Client: The target is a Bacillota polymerase beta nucleotidyltransferase domain-containing protein: MTSNFISVETIMEKITPIFEKYPINKAILFGSYAKGDATINSDVDLYIDTNGKLRGLDFVGLLEILVNTLEMDIDLIDKSHIEQDSLIMQEIENGGMVIYEKSKDYSKDN

The starting minibinder is: PGRLRRMADRSVDRGIDYARARRPDAREAERAVTLRIEGAMDTPERPRFVAMARRLFERLRRAQ

This is the structural model for those sequences.
């Protein structure tokens, strides 16, 4: 898509198969797309929690795959890149939308 | 091999931290990433990794 706007549903659909290949526990959409006021020039703002397992060049590689797949400008933030008392973390916590969560065995006793 | 890759990875992480903090020396940290990748890799993939890192830092500067 080259229109500079993408729906949240499309974002989720495209990123899910990508994130399954990476050590990503959770991804949270924030900023204008999560608030519903994104415009034609808005970046897609994504926060990911990787338990410190996606670093350095692997992080760069993920970003490039996302940009190429979504065809959007993307601001990708790992939990380790920001301070927990920052304004950006507050925005993520207060207005973020969880769009990916790796499958967990939440009810299994086997 | 693994030590040189880990040094390059740490340099990328530092470059990200500096750019997000808007440090006055962020561009120096970004340039160091290029040197670390060049020193750590002797494969045909080296130019692609340099280009990827540069695009990351350009986006971080624009996102602010």
């Amino acid at each position: 898509m080259t229109s500079n706007f993408i729906s949240v549903e499309t974002i989720m659909e495209k990123i899910t198969p990508i994130f399954e290949k990476y050590p990503i526990n959770k991804a949270i959409l924030f900023g204008s797309y999560a608030k519903g006021d994104a415009t034609i020039n808005s970046d897609v703002d994504l926060y990911i929690d990787t338990n410190g397992k996606l670093r350095g060049l692997d992080f760069v590689g993920l970003l490039e795959i996302l940009v190429n797949t979504l065809e959007m400008d993307i601001d990708l933030i790992d939990k380790s890149h920001i301070e927990q008392d920052s304004l950006i973390m507050q925005e993520i916590e207060n207005g973020g939308m969880v769009i990916y969560e790796k499958s967990k065995d939440y009810s299994k006793d086997n | 091999p693994g030590r040189l890759r880990r040094m390059a990875d740490r340099s990328v992480d530092r470059g990200i931290d500096y750019a997000r903090a808007r440090r006055p020396d962020a561009r120096e940290a970004e340039r160091a990433v290029t040197l670390r990748i060049e020193g750590a890799m002797d494969t045909p993939e080296r130019p692609r990794f340099v280009a990827m890192a540069r695009r990351l830092f350009e986006r971080l500067r624009r996102a602010q």

Consultant: Every structure and effect on binding here is a computational prediction rather than a measurement.

Client: Binder Ala40, in helix 2, has no steady target contact. What is your verdict on Ala40 to Gln?

Consultant: Unfavourable; predicted binding falls sharply. The mutant has no reliable pose, and the contacts don't explain why.

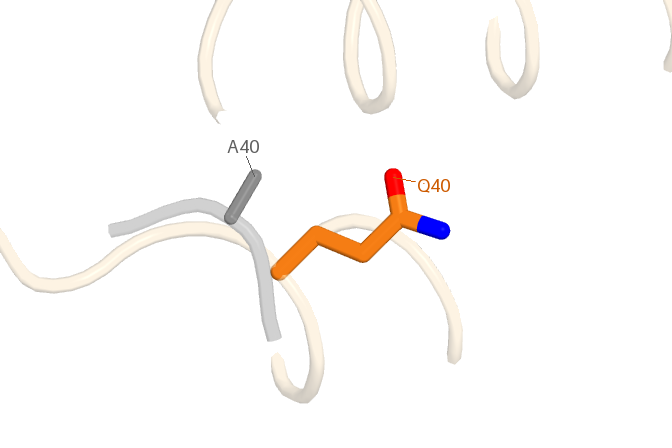
Ala40 to Gln, with the old side chain gray and the new one orange; target residues, blue in close-ups, are too distant to appear. Here and below, any dashes link polar atoms that lie close in one sampled model; the text goes by what most predictions agree on, which may be fewer bonds.

Client: Binder Arg62, in helix 3, also lacks a steady contact. Is Arg62 to Trp predicted to bind better?

Consultant: No, predicted worse. Its placement becomes uncertain, with no lost contact at that position to blame.

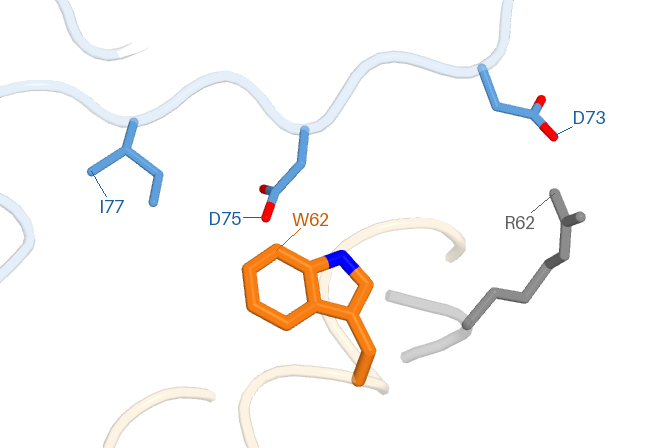
Arg62 to Trp, overlaid on the earlier pose beside target Asp73, Asp75 and Ile77.

Client: Binder Val12, in helix 1, touches target Gly56, and Ile37, in helix 2, touches target Leu57. Will Val12 to Tyr with Ile37 to Phe engage the target more strongly?

Consultant: No, much less strongly in the prediction, with no dependable pose. The rings may crowd the interface, but neither mutation can be blamed alone.

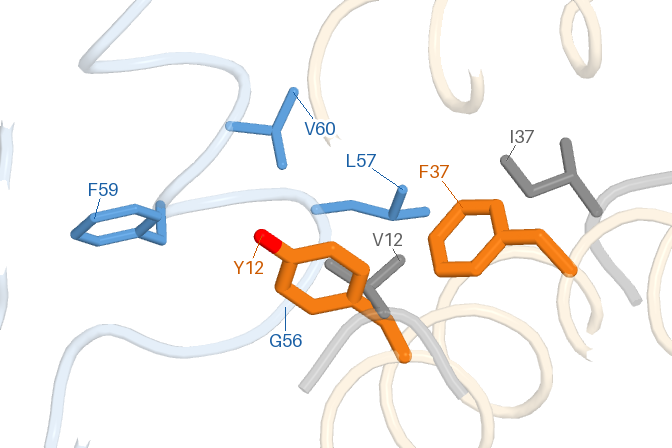
Val12 to Tyr and Ile37 to Phe, with target Gly56, Leu57, Phe59 and Val60.

Client: Binder Phe49, in helix 3, rests against target Leu57. Up, down or flat for Phe49 to Trp?

Consultant: Predicted binding is down, and no clear pose emerges. The larger ring may be awkward to accommodate in this particular design.

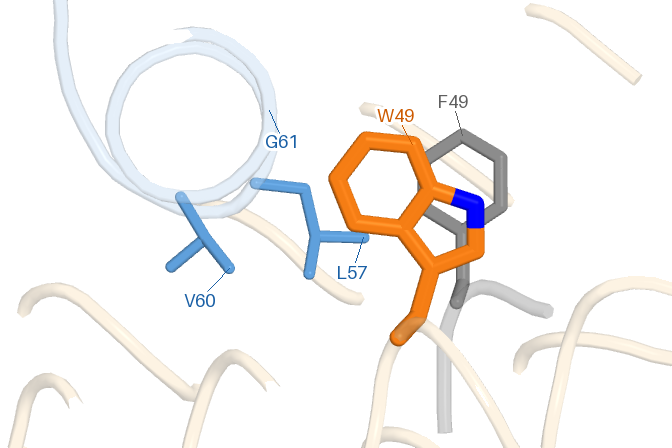
Phe49 to Trp, with target Leu57, Val60 and Gly61.

Client: Binder Ala63, in helix 3, makes no steady contact. How do you judge Ala63 to Arg?

Consultant: Favourable; predicted binding rises, making this the best design so far. Arg63 forms salt bridges with target Asp45 and Asp75 and lies against target Phe30, Ile77 and Ile88. Its long, positive side chain probably reaches an acidic patch that alanine cannot.

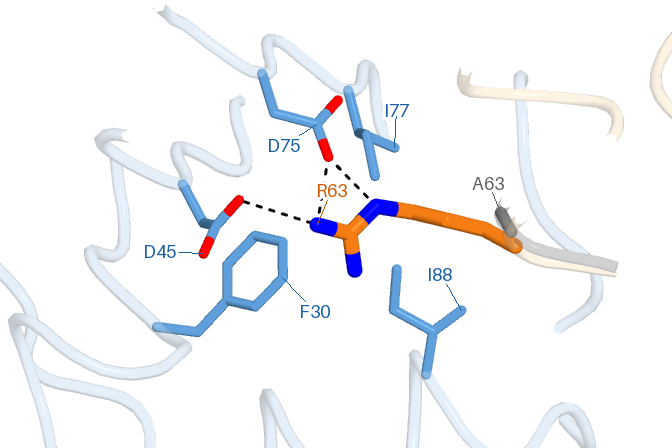
Ala63 to Arg in the new pose, with target Phe30, Asp45, Asp75, Ile77 and Ile88.

Client: With Arg63 kept, binder Ala8 in helix 1 touches target Leu57, and Arg59 in helix 3 pairs with target Asp43 and Asp75. Is Ala8 to Met with Arg59 to His predicted better?

Consultant: No, predicted far worse, without a trustworthy pose. Histidine, shorter and mostly neutral, may forfeit the salt bridges, or methionine may crowd target Leu57. The effects can't be separated.

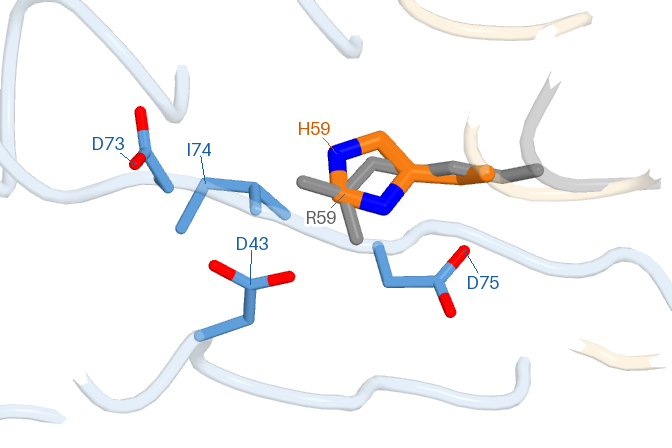
Arg59 to His, with target Asp43, Asp73, Ile74 and Asp75.

Client: Binder Asp17, in helix 1, has no steady partner on the target. Will Asp17 to Ile engage more strongly?

Consultant: Yes, much more strongly as modelled, so it joins Arg63 in the best design so far. Ile17 meets target His81 and the pose shifts. Binder Ile16 gains target Phe59, while binder Arg20 trades target His81 for a salt bridge to Asp75 and a hydrogen bond to the Leu76 backbone. Binder Ala8 and Arg48 lose contacts. Removing the negative charge may be what allows this arrangement.

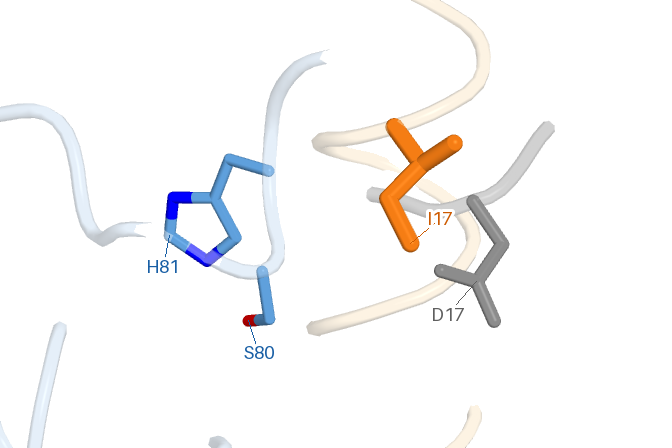
Asp17 to Ile, with target Ser80 and His81.

Client: Binder Ile16 now sits against target Phe59 and His81. Up, down or flat for Ile16 to Asp?

Consultant: Far down, by prediction, with no settled pose. Aspartate probably loses the nonpolar packing and puts a charge where it is costly to bury.

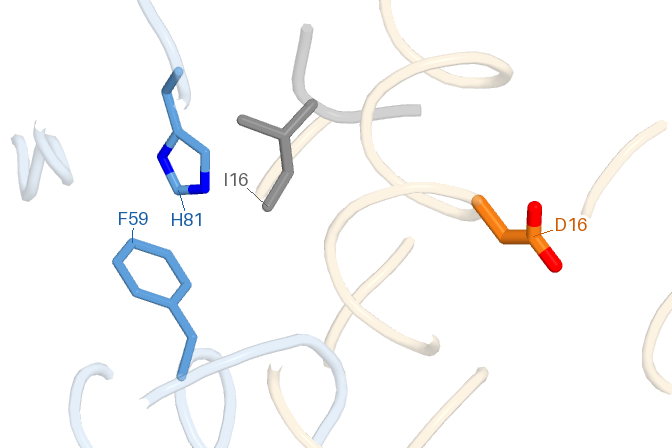
Ile16 to Asp, overlaid on the earlier pose beside target Phe59 and His81.

Client: Binder Glu38, in helix 2, has no steady contact. Your verdict on Glu38 to Leu?

Consultant: Favourable; predicted binding improves, and the mutation is kept. Leu38 only grazes target Leu57, which binder Ile37 no longer touches. Binder Leu56 gains target Val60, and binder Arg63 hydrogen bonds to the backbone of target Ile74. Shedding a charge near a nonpolar patch may matter more than leucine's own contact.

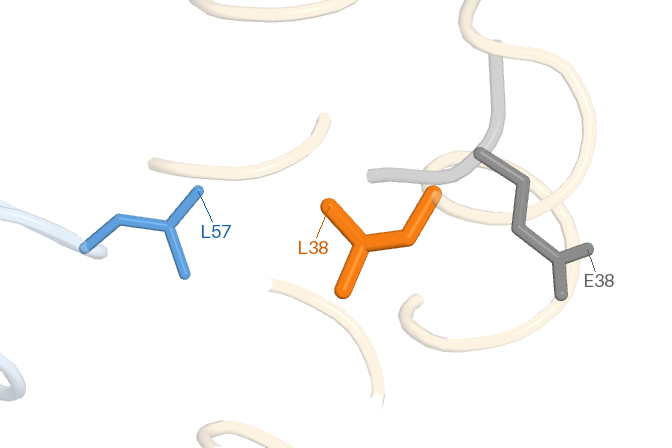
Glu38 to Leu, with target Leu57.

Client: Binder Met52, in helix 3, lies against target Val60 and Glu64. Is Met52 to Leu predicted to be the better binder?

Consultant: No, predicted far worse, and it can't be placed with confidence. Both residues are nonpolar, so the site may need methionine's reach and flexibility.

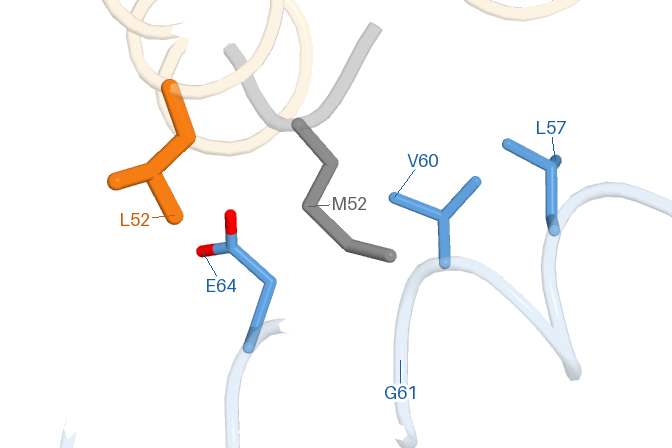
Met52 to Leu, overlaid on the earlier pose beside target Leu57, Val60, Gly61 and Glu64.

Client: Binder Val12 touches target Gly56, while binder Arg27, in helix 2, has no steady contact. Will Val12 to Ile with Arg27 to Met engage more strongly?

Consultant: Yes, more strongly in the prediction, so both enter the best design so far. Ile12 touches target Gly56 and Leu57, while Met27 finds no steady partner. Binder Asp9 gains packing against target Arg55, and binder Met52 against target Leu57. Isoleucine's extra carbon plausibly improves the fit, though neither mutation can take sole credit.

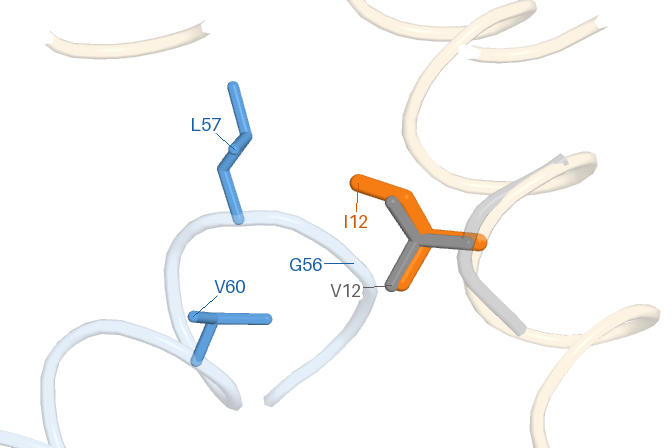
Val12 to Ile, with target Gly56, Leu57 and Val60.

Client: Binder Arg20, in helix 1, bonds with target Asp75 and the Leu76 backbone, and leans on target Ile77 and Ile82. Up, down or flat for Arg20 to Ile?

Consultant: Predicted binding is sharply down, with no reliable pose. Isoleucine can supply neither the salt bridge nor the hydrogen bond, which likely explains the drop.

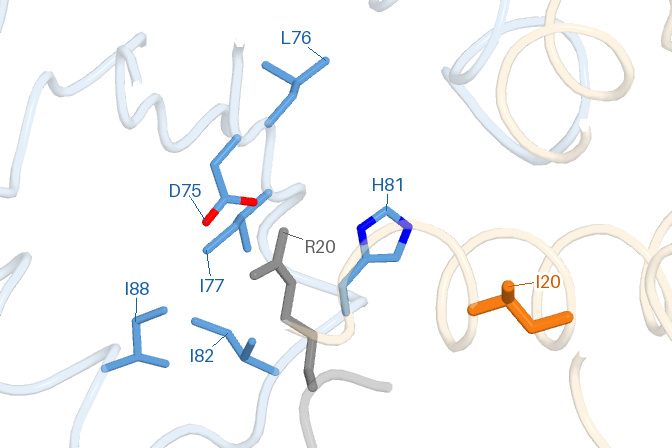
Arg20 to Ile, overlaid on the earlier pose beside target Asp75, Leu76, Ile77 and Ile82.

Client: Binder Phe49 still touches target Leu57. What is your verdict on Phe49 to Trp in the best design so far?

Consultant: Neutral; predicted binding is flat, so Phe49 stays. Tryptophan keeps the contact, though the packing just gained by binder Asp9 and Met52 disappears. Since this mutation hurts the starting design, the improved interface may be more forgiving of a larger ring.

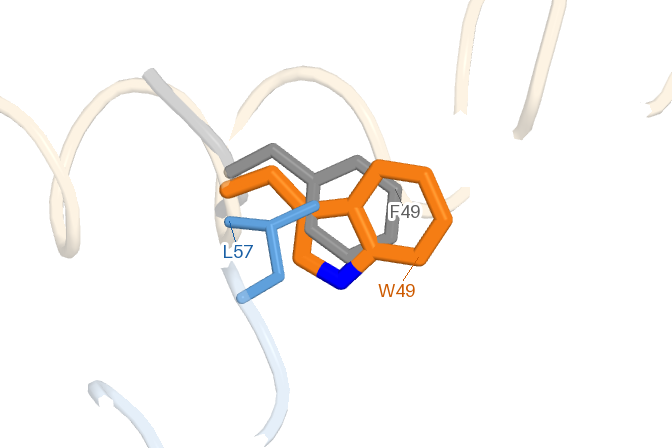
Phe49 to Trp, with target Leu57.

Client: Binder Glu45, in helix 3, has no steady contact. Is Glu45 to Ala predicted better?

Consultant: No, predicted comparable, and it isn't kept. Alanine makes no steady contact either, suggesting the position contributes little to the interface.

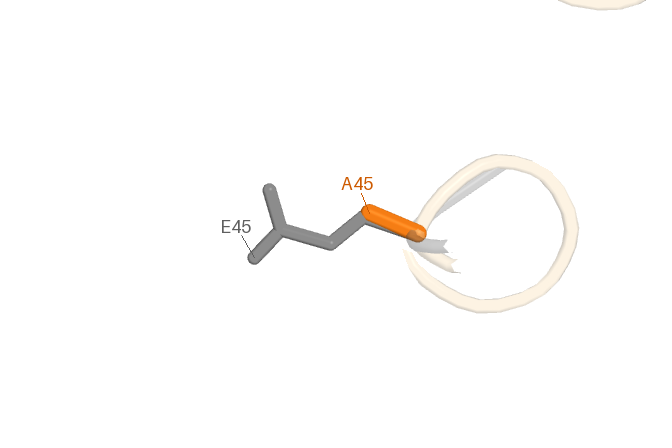
Glu45 to Ala, with no target residue near enough to draw.

Client: Binder Leu56, in helix 3, rests on target Val60. Will Leu56 to Pro engage more strongly?

Consultant: No, it is expected to engage far less strongly. Proline touches target Val60 and Leu63, and contacts appear elsewhere, but binder Asp13 loses its salt bridge to target Arg55. Proline lacks the backbone hydrogen that a helix relies on, so distortion may outweigh the added contacts.

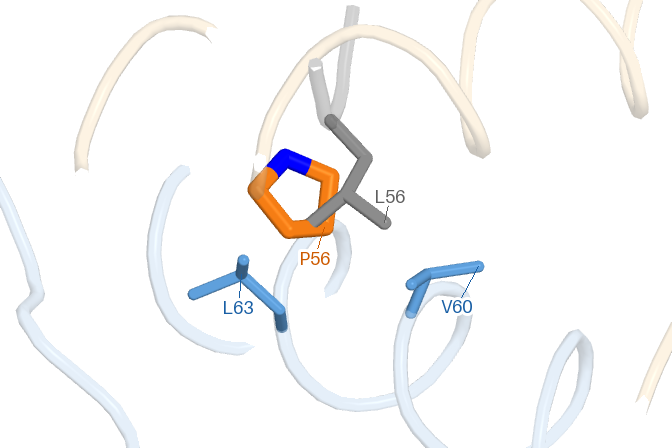
Leu56 to Pro, with target Val60 and Leu63.

Client: Binder Leu38 just brushes target Leu57. Up, down or flat for Leu38 to Val?

Consultant: Flat, as computed, so Leu38 stays. Valine has no steady contact, supporting the idea that losing glutamate is what helps here.

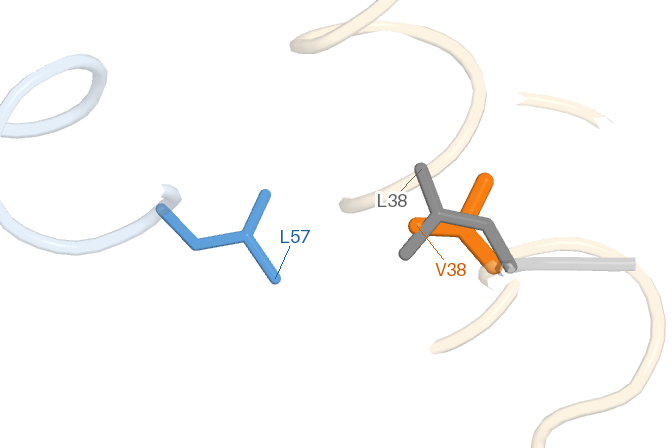
Leu38 to Val, with target Leu57.

Client: Binder Ile17 touches target His81. How do you judge Ile17 to Gln?

Consultant: Neutral; predicted binding holds level, and Ile17 remains. Glutamine keeps that contact and hydrogen bonds to the backbone of target Ser80. Binder Arg20 regains target His81, while binder Asp9 loses its packing against target Arg55. A polar residue does about as well as isoleucine, so the position seems to favour an uncharged side chain that reaches the histidine.

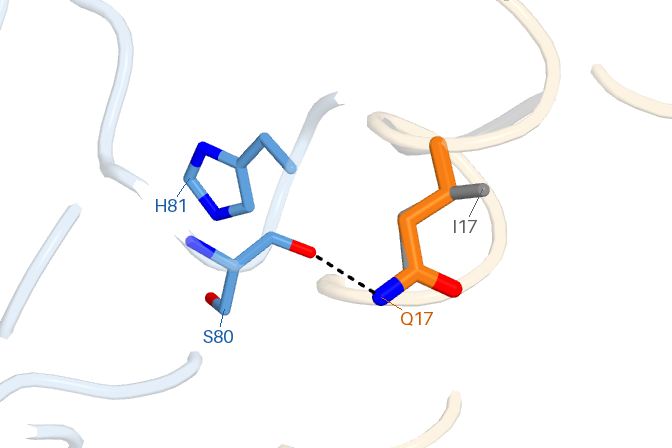
Ile17 to Gln, with target Ser80 and His81.

Client: With binder Phe49 against target Leu57, is Phe49 to Tyr predicted better?

Consultant: No, predicted comparable, so it isn't kept. Tyrosine preserves the contact, though binder Asp9 stops packing against target Arg55. The hydroxyl appears to add nothing.

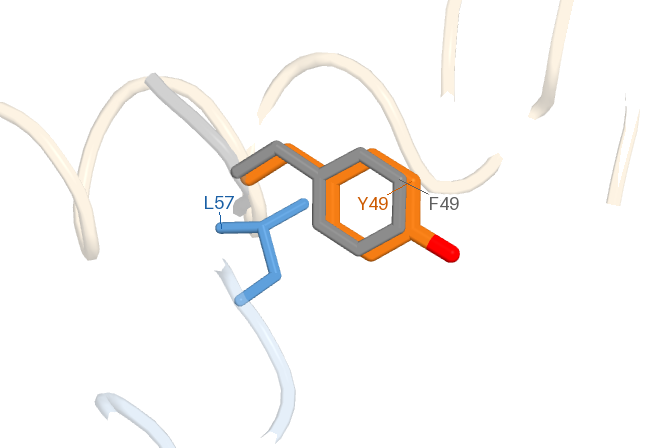
Phe49 to Tyr, with target Leu57.

Client: Which design ranks best overall?

Consultant: The one carrying Val12 to Ile, Asp17 to Ile, Arg27 to Met, Glu38 to Leu and Ala63 to Arg. It has a confidently modelled interface and is predicted to bind far better than the start.

Its sequence is: PGRLRRMADRSIDRGIIYARARRPDAMEAERAVTLRILGAMDTPERPRFVAMARRLFERLRRRQ

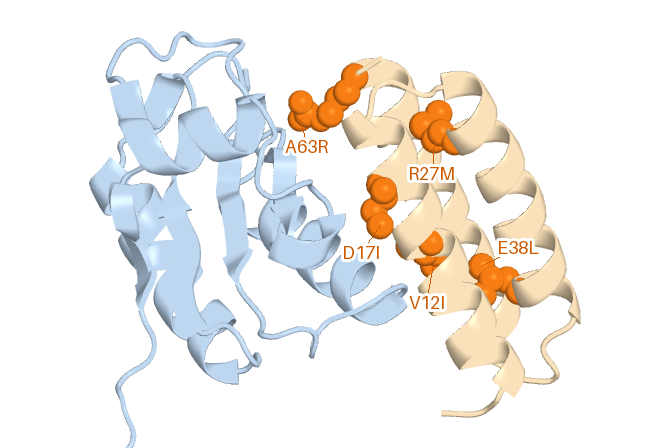
The final complex, with the target pale blue, the binder pale orange and side chains that differ from the start as orange spheres.

Client: What does this target want from a binder?

Consultant: The predictions favour nonpolar cover over target Leu57, Phe59 and Val60, supplied by binder Ile12, Ile16, Phe49, Met52 and Leu56. Shape appears to matter: position 52 prefers methionine to leucine, while 49 accepts other aromatic rings in the improved design.

Around that patch, they favour complementary charges. Binder Arg20 and Arg63 both pair with target Asp75, and Arg63 also reaches target Asp43. Binder Arg5, Asp13 and Arg55 pair with target Asp58, Arg55 and Glu64, respectively, and binder Asp9 hydrogen bonds to the backbone of target Leu57, though no mutant probes those positions.

They also favour uncharged side chains at binder positions 17 and 38. They argue against aspartate at 16, giving up Arg20 or putting proline at 56, and, for unclear reasons, against glutamine at 40 and tryptophan at 62.